# A nanobody against a nicotinate-nucleotide adenylyltransferase

The target is a probable nicotinate-nucleotide adenylyltransferase from Lachnospiraceae. Its site combines hydrophobic and acidic residues on helices, a strand and nearby loops.

Target sequence: MKKIGILGGTFDPIHFGHLILAQEAKDICNLDEVWFMPAKTPPHKLGKKVSDFSLRKDMINLAIREHKGFYFSDFENTLEGNSYTFNTLEKLQDKYYNDKFYFIMGADSFYEIETWKNPDIILKVVELIVASRDYSNENLTLKNHYEYLKSKYKIRGIHFLDTMDIDISSTRIRELLISGGDIKRYVPEDVCRYIREKRIYA

Starting nanobody: QVQLVESGGGLVRTGGSLRLSCAASGSFSKYGYVKWYRQAPGLQREWIATIYKKFPNIYASSVEGRFTGSRENEETVYLYLNNLEPEDTAVYYCEVLDHKTKERYWGQGTQVTVSS

The two are predicted to dock like this:
């Protein structure tokens, strides 16, 4: 039995914020593996362009190459139709019935989980790992939301990570590249080189 | 079970520099990172830096560009404080988290006082 964390996202591009979050989750929750599972290319993101799945895959693989226990997964991309998180996690658990899955999310998503399709299934099927920027200062609000969910749903498990005071986002990185800025502080060197060679965000 | 001792604080004028040390009774090798916090009188502790083993260090916006962390060896972590301002006056603490036991360890702190 393996304990596997699922880190979803668009990863356009992947950056140190993703890697640090994955490592923190792996260490604190004693995970065997963390799977970086990029979202499908969405059909209608208000005209915004998302890099091809193959480019995002390449960047993820470059970023995680030196990190033991980090893996790329195209599982969600292989599913038919629209990919809702509850369906992805349910099918994942069915396919790997001997393994235990943990879904890694930010605090904002945790507060808004009831706006997702079938949140009862998500809460029942996997444990959650919730990243918070300031766990100690948010403990009352987070605890209140946790108790609310616990009173309403059957919850498999919820774990809170330490403060993650990282202000790195793919949107900011793309903006820096457009303005001619340097992204080396935010993105692994091999990914920076790949972005330059492929002119992904030029 | 690790014991941490912060040192290197003192009185310095505005614009001055200090080097803080965080010394461990054992080794930092099993910790993925060391966090630095500070606490001014009457305020909550403020996170200011995380010194990672495997990633670039990260800093709070209030100190970015002025403070730099480094790992000297497996027993000592440093925080270099440059261009100090009176609002940097605080007791500075280092902290580690044992991921297996989930216990946090920090020292007694070192006082930094920045005069006008």
């Amino acid at each position: 039995m393996k304990k596997i964390g699922i880190l979803g996202g668009t990863f356009d591009p992947i950056h140190f914020g993703h890697l640090i979050l994955a490592q923190e989750a792996k260490d604190i929750c004693n995970l065997d593996e963390v799977w970086f599972m990029p979202a499908k290319t969405p059909p209608h993101k208000l005209g915004k362009k998302v890099s091809d799945f193959s480019l995002r895959k390449d960047m993820i693989n470059l970023a995680i190459r030196e990190h033991k226990g980090f893996y790329f997964s195209d599982f969600e991309n292989t599913l038919e139709g629209n990919s809702y998180t509850f369906n992805t996690l349910e099918k994942l658990q069915d396919k790997y019935y001997n393994d235990k899955f943990y879904f890694i999310m930010g605090a904002d998503s945790f507060y808004e989980i009831e706006t997702w399709k079938n949140p009862d299934i998500i809460l029942k099927v996997v444990e959650l790992i919730v990243a918070s920027r300031d766990y100690s200062n948010e403990n009352l609000t987070l605890k209140n939301h946790y108790e609310y969910l616990k009173s309403k749903y059957k919850i498999r498990g919820i774990h809170f990570l330490d403060t993650m005071d990282i202000d790195i986002s793919s949107t900011r990185i793309r903006e820096l590249l457009i303005s001619g800025g340097d992204i080396k502080r935010y993105v692994p060197e091999d990914v920076c080189r790949y972005i330059r060679e492929k002119r992904i965000y030029a | 079970q690790v014991q941490l001792v912060e040192s290197g604080g003192g009185l310095v004028r505005t614009g001055g520099s200090l080097r803080l040390s965080c010394a461990a009774s054992g080794s930092f090798s099993k910790y993925g990172y060391v966090k630095w916090y500070r606490q001014a009188p009457g305020l909550q502790r403020e996170w200011i830096a995380t010194i990672y083993k495997k990633f670039p260090n990260i800093y709070a916006s209030s100190v970015e560009g002025r403070f730099t962390g480094s790992r000297e060896n497996e027993e000592t972590v440093y925080l270099y404080l440059n261009n100090l301002e009176p609002e940097d006056t605080a007791v500075y603490y280092c902290e580690v988290l044992d991921h297996k036991t989930k216990e946090r360890y920090w020292g007694q702190g070192t006082q930094v006082t920045v005069s006008s």

Numbering runs sequentially along each chain, without an antibody scheme, and every replacement is in the binder. All structures and binding changes are computed, and none is confirmed by measurement. Each round modifies the best design so far and is compared with it.

## CDR2 and the surrounding charges

Round 1. Binder Y52 rests on target I20, and binder R104 forms a salt bridge with target D162. True or false: Y52A/R104F weakens predicted binding?

Prediction: True, by a wide margin, and no reliable pose emerges. Losing either the ring or the charge pair could be responsible.

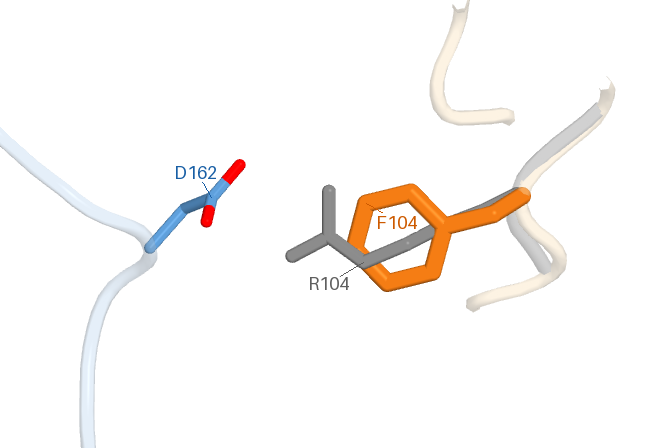
R104F overlaid on the earlier pose near target D162, with the old side chain gray, the new one orange and target residues blue. Throughout, dashed lines are the polar contacts of just the one model drawn; the description keeps to bonds found in a majority of the models.

Round 2. Binder F55 lies against target L19, I20, Q23 and H67, while binder K102 touches target I28 and hydrogen-bonds to its backbone. Is F55Y/K102Y tolerated without loss of predicted affinity?

Prediction: No, affinity is lost. Y55 adds target F16 and a hydrogen bond to H67, and Y102 moves to target N30. The pose shifts, creating contacts with target E24 but loosening CDR3's hold elsewhere, which may outweigh the gains.

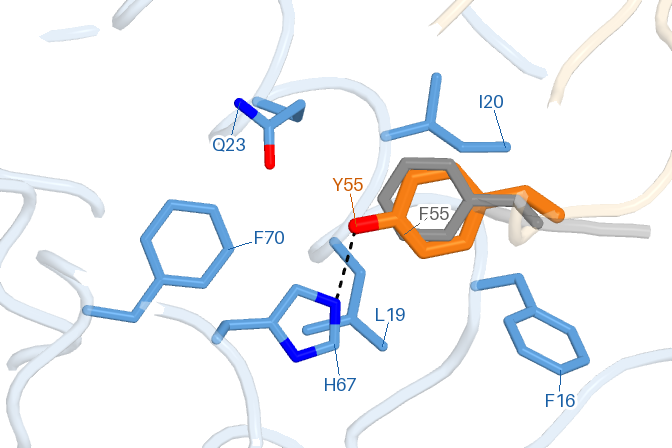
F55Y among target F16, L19, I20, Q23 and H67.

Round 3. Binder F55 sits on the helical patch around target I20, and binder R104 pairs with target D162. Is F55M/R104H expected to bind worse?

Prediction: Yes, much worse, with no dependable placement. Methionine lacks the flat ring and histidine is mostly uncharged, so both contacts may suffer.

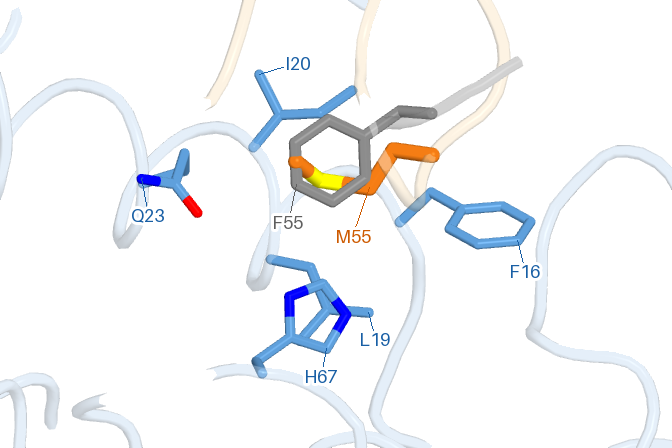
F55M beside target L19, I20, Q23 and H67.

Round 4. Binder Y52 and P56 touch target I20 and F16, respectively. Is Y52W/P56M predicted to bind more strongly?

Prediction: No, it appears far weaker, and its pose is uncertain. The larger side chains may fit poorly, or CDR2 may miss proline's rigidity.

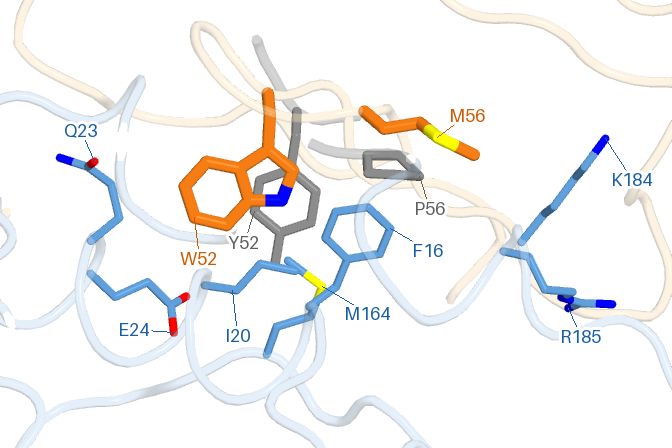
Y52W/P56M near target F16, I20 and M164.

Round 5. Binder K35 pairs with target D162 and hydrogen-bonds to the target T163 backbone, while binder F55 covers target L19 and I20. What happens to binding with K35Y/F55W?

Prediction: Binding decreases sharply, leaving no convincing pose. Either the missing charge or tryptophan's bulk could explain it.

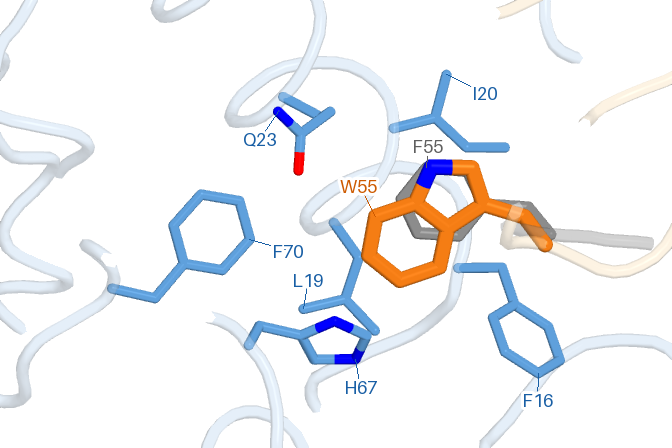
F55W among target F16, L19, I20, Q23 and H67.

Round 6. Binder K35 reaches target D162 and T163 through its amino group. Is binding lost with K35L alone?

Prediction: Yes, it declines steeply, and the pose becomes unreliable. Leucine, like tyrosine, has no positive charge, suggesting that lysine's polar contacts anchor this design.

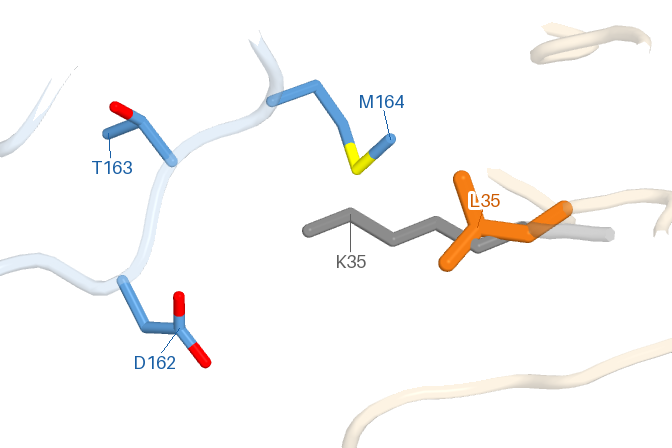
K35L near target D162, T163 and M164.

Round 7. Binder I58 leans on target I166. True or false: I58E weakens predicted binding?

Prediction: True, greatly, and no pose is trustworthy. A carboxylate probably suits this hydrophobic contact poorly, especially with target D165 and D167 nearby.

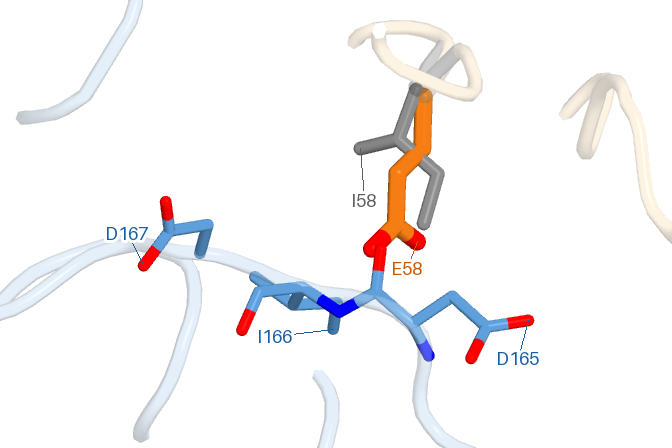
I58E overlaid on the earlier pose beside target D165, I166 and D167.

Round 8. Binder Y52 contacts target I20, and binder E95 sits near the like-charged target D162. Is Y52M/E95A tolerated without loss of predicted affinity?

Prediction: No, much is lost, with no clear pose. Any relief from repulsion seems insufficient. Tyrosine's ring may matter, or E95 may support the nanobody's own structure.

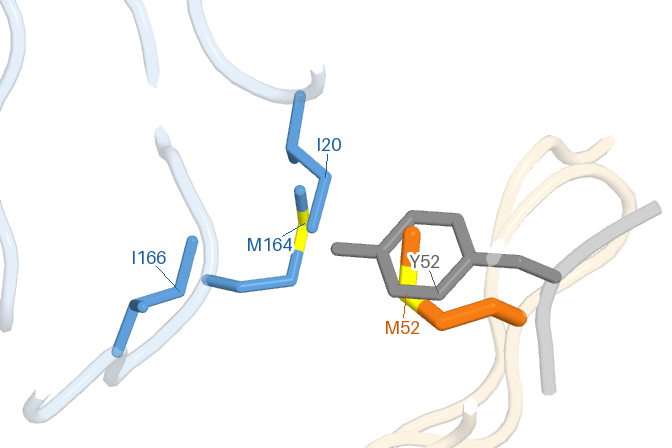
Y52M near target I20, M164 and I166.

## CDR3 and its neighboring loops

Round 9. Binder L97 only grazes target I28, while binder R104 bridges to target D162. Is L97R/R104H expected to bind worse?

Prediction: Yes, it is worse. R97 takes over the salt bridge and H104 meets target Y135, but binder K102 lets go of target I28. Relocating the charge may cost that foothold.

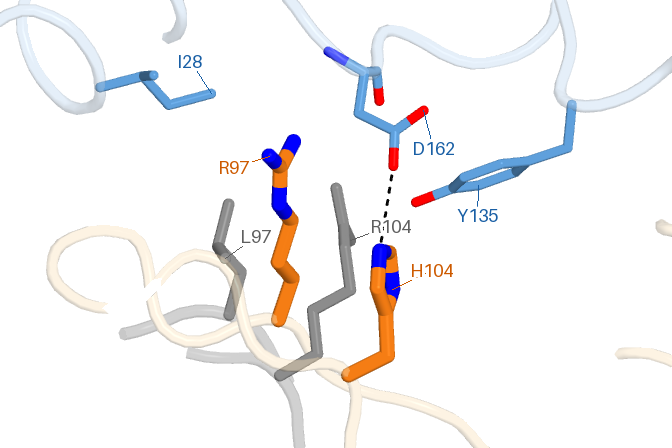
L97R/R104H with target I28, Y135 and D162.

Round 10. Binder P56 rests on target F16, and binder R104 pairs with target D162. Is P56L/R104K predicted to bind more strongly?

Prediction: No, it appears much weaker and lacks a credible pose. Lysine keeps the charge, which makes losing proline the likelier cause, although the pair cannot establish that.

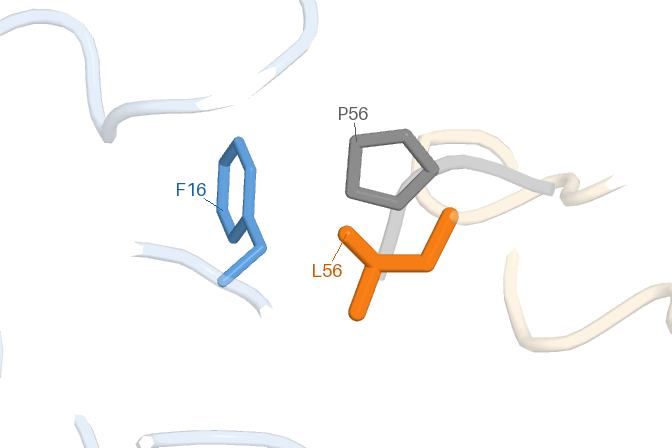
P56L overlaid on the earlier pose next to target F16.

Round 11. Binder H99 lies on target D27 and I28, and binder R104 engages target D162. What happens to binding with H99Y/R104Y?

Prediction: Binding decreases. Y99 keeps both neighbors, but Y104 merely brushes target D162. Binder K35 gains target M164, while binder K102 stops packing against target I28. The lost salt bridge may be the main cost.

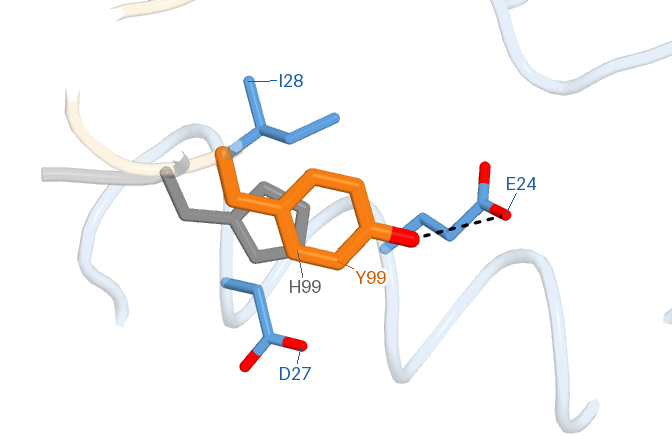
H99Y against target E24, D27 and I28.

Round 12. Binder Y33 touches and hydrogen-bonds to target E24, and binder H99 contacts target D27 and I28. Is binding lost with Y33R/H99F?

Prediction: No, it is gained, and both replacements carry forward. R33 forms a salt bridge with target E24, while F99 spreads across target E24, D27 and I28. Charge pairing and broader packing may both contribute.

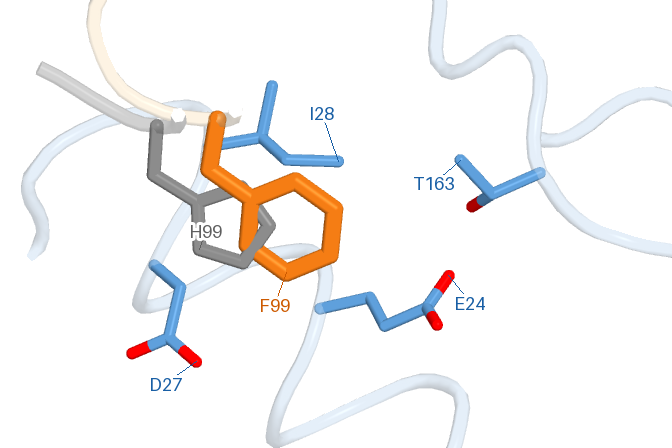
H99F with target E24, D27, I28 and T163.

## The helical face and the acidic rim

Round 13. Binder R33 now pairs with target E24, and binder F55 still occupies the patch around target I20. True or false: R33N/F55H weakens predicted binding?

Prediction: True, severely, with no settled pose. Asparagine gives up the charge and histidine makes the ring more polar, either of which could hurt.

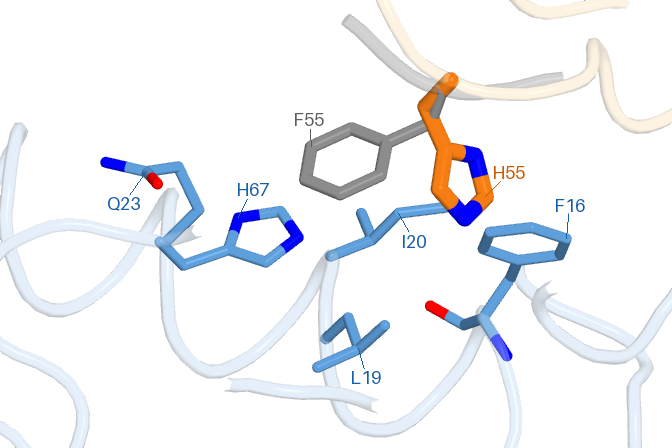
F55H overlaid on the earlier pose among target L19, I20, Q23 and H67.

Round 14. Binder F55 and P56 together cover target F16, L19, I20, Q23 and H67. Is F55W/P56H tolerated without loss of predicted affinity?

Prediction: No, the loss is large and the placement doubtful. Enlarging both residues may disturb a close fit between CDR2 and the helices.

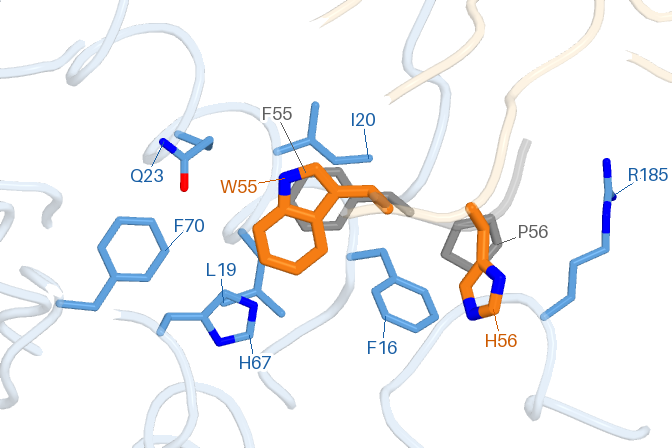
F55W/P56H near target F16, L19, I20 and H67.

Round 15. In the best design so far, binder R104 makes only marginal contact with target D162. Is R104K expected to bind worse?

Prediction: No, it is about equivalent, and arginine stays. K104 bridges to target D134 and D162, and binder K35 and Y37 also reach target D134. These extra contacts bring no clear gain, so either positive side chain seems adequate.

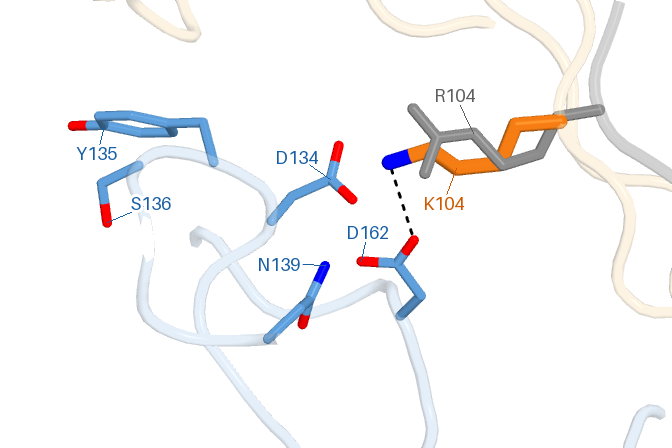
R104K near target D134, Y135 and D162.

Round 16. Binder R33 holds a salt bridge with target E24. Is R33H predicted to bind more strongly?

Prediction: No, it appears weaker. H33 hydrogen-bonds to target E24 and touches target T163, but a mostly neutral ring is probably a poor substitute for the charge pair.

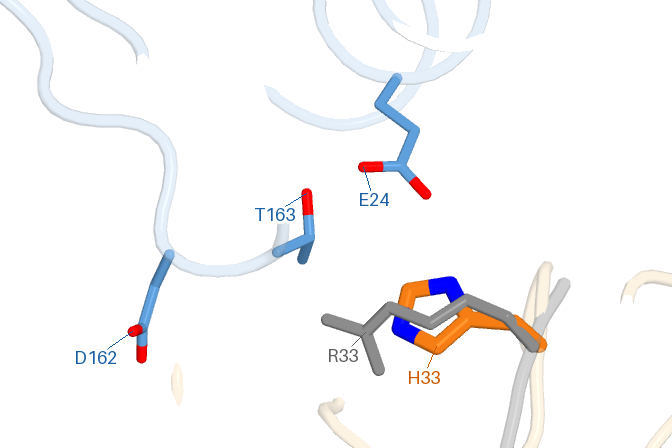
R33H with target E24, D162 and T163.

Round 17. Binder I58 packs against target I166. What happens to binding with I58F?

Prediction: Binding increases, and the replacement is kept. F58 retains target I166 and also reaches target F16 and I168. Together with the result for glutamate, this suggests a hydrophobic patch that isoleucine only partly covers.

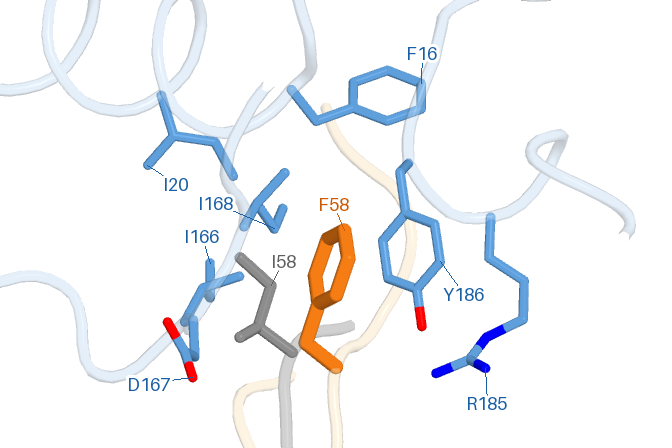
I58F among target F16, I20, I166 and I168.

Round 18. Binder G32 has no lasting contact with the target, and binder L97 now rests on target D162. Is binding lost with G32P/L97M?

Prediction: No, it is gained, and both replacements are kept. P32 makes no steady contact either, and M97 just skims target I28 and D162. Binder Y37 gains a hydrogen bond to target D134, and binder E95 no longer crowds target D162. Proline might stiffen CDR1, but the direct contacts do not explain the gain.

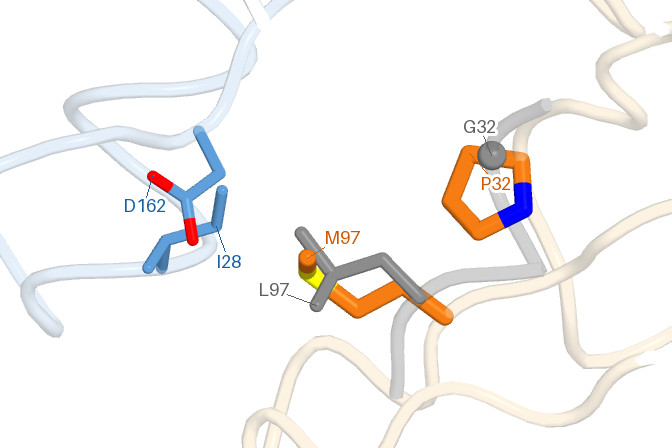
G32P/L97M with target I28 and D162.

## The whole interface

The best design overall is G32P/Y33R/I58F/L97M/H99F. It has a confidently modelled interface and is predicted to bind far better than the starting nanobody.

Final sequence: QVQLVESGGGLVRTGGSLRLSCAASGSFSKYPRVKWYRQAPGLQREWIATIYKKFPNFYASSVEGRFTGSRENEETVYLYLNNLEPEDTAVYYCEVMDFKTKERYWGQGTQVTVSS

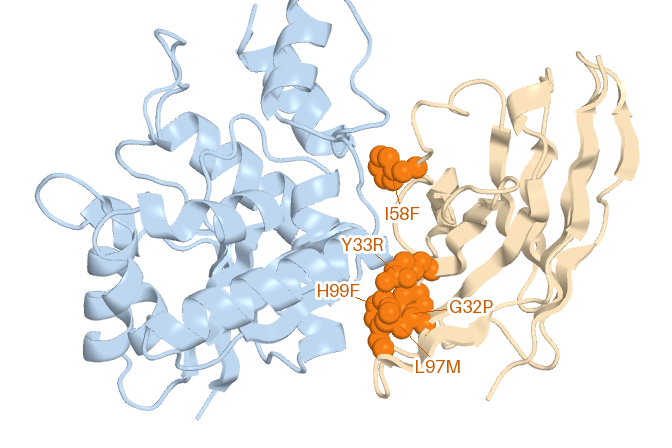
The final complex, with the target pale blue, the binder pale orange and the changed side chains as orange spheres.

The predictions favor a hydrophobic, largely aromatic center. Binder Y52, F55, P56 and F58 together cover target F16, L19, I20, I166 and I168, with the benefit of F58 shown by a single replacement. Every variant altering binder position 52, 55 or 56 fares worse, though always with two changes at once. Binder F99 supplies another ring against target E24, D27 and I28, and binder W47 lies on target D165.

Around that center, the predictions favor positive side chains facing the target's acids: arginine at binder position 33 for target E24, and arginine or lysine at 104 near target D134 and D162. Binder K35 is worth retaining given the loss with K35L, although it is not among the final model's main contacts. Binder Y37 and E64 add polar links to target D134 and R185.

The computed results argue against an acid at binder position 58, against removing the positive charges at 33 and 35, and against assuming that extra contacts mean tighter binding.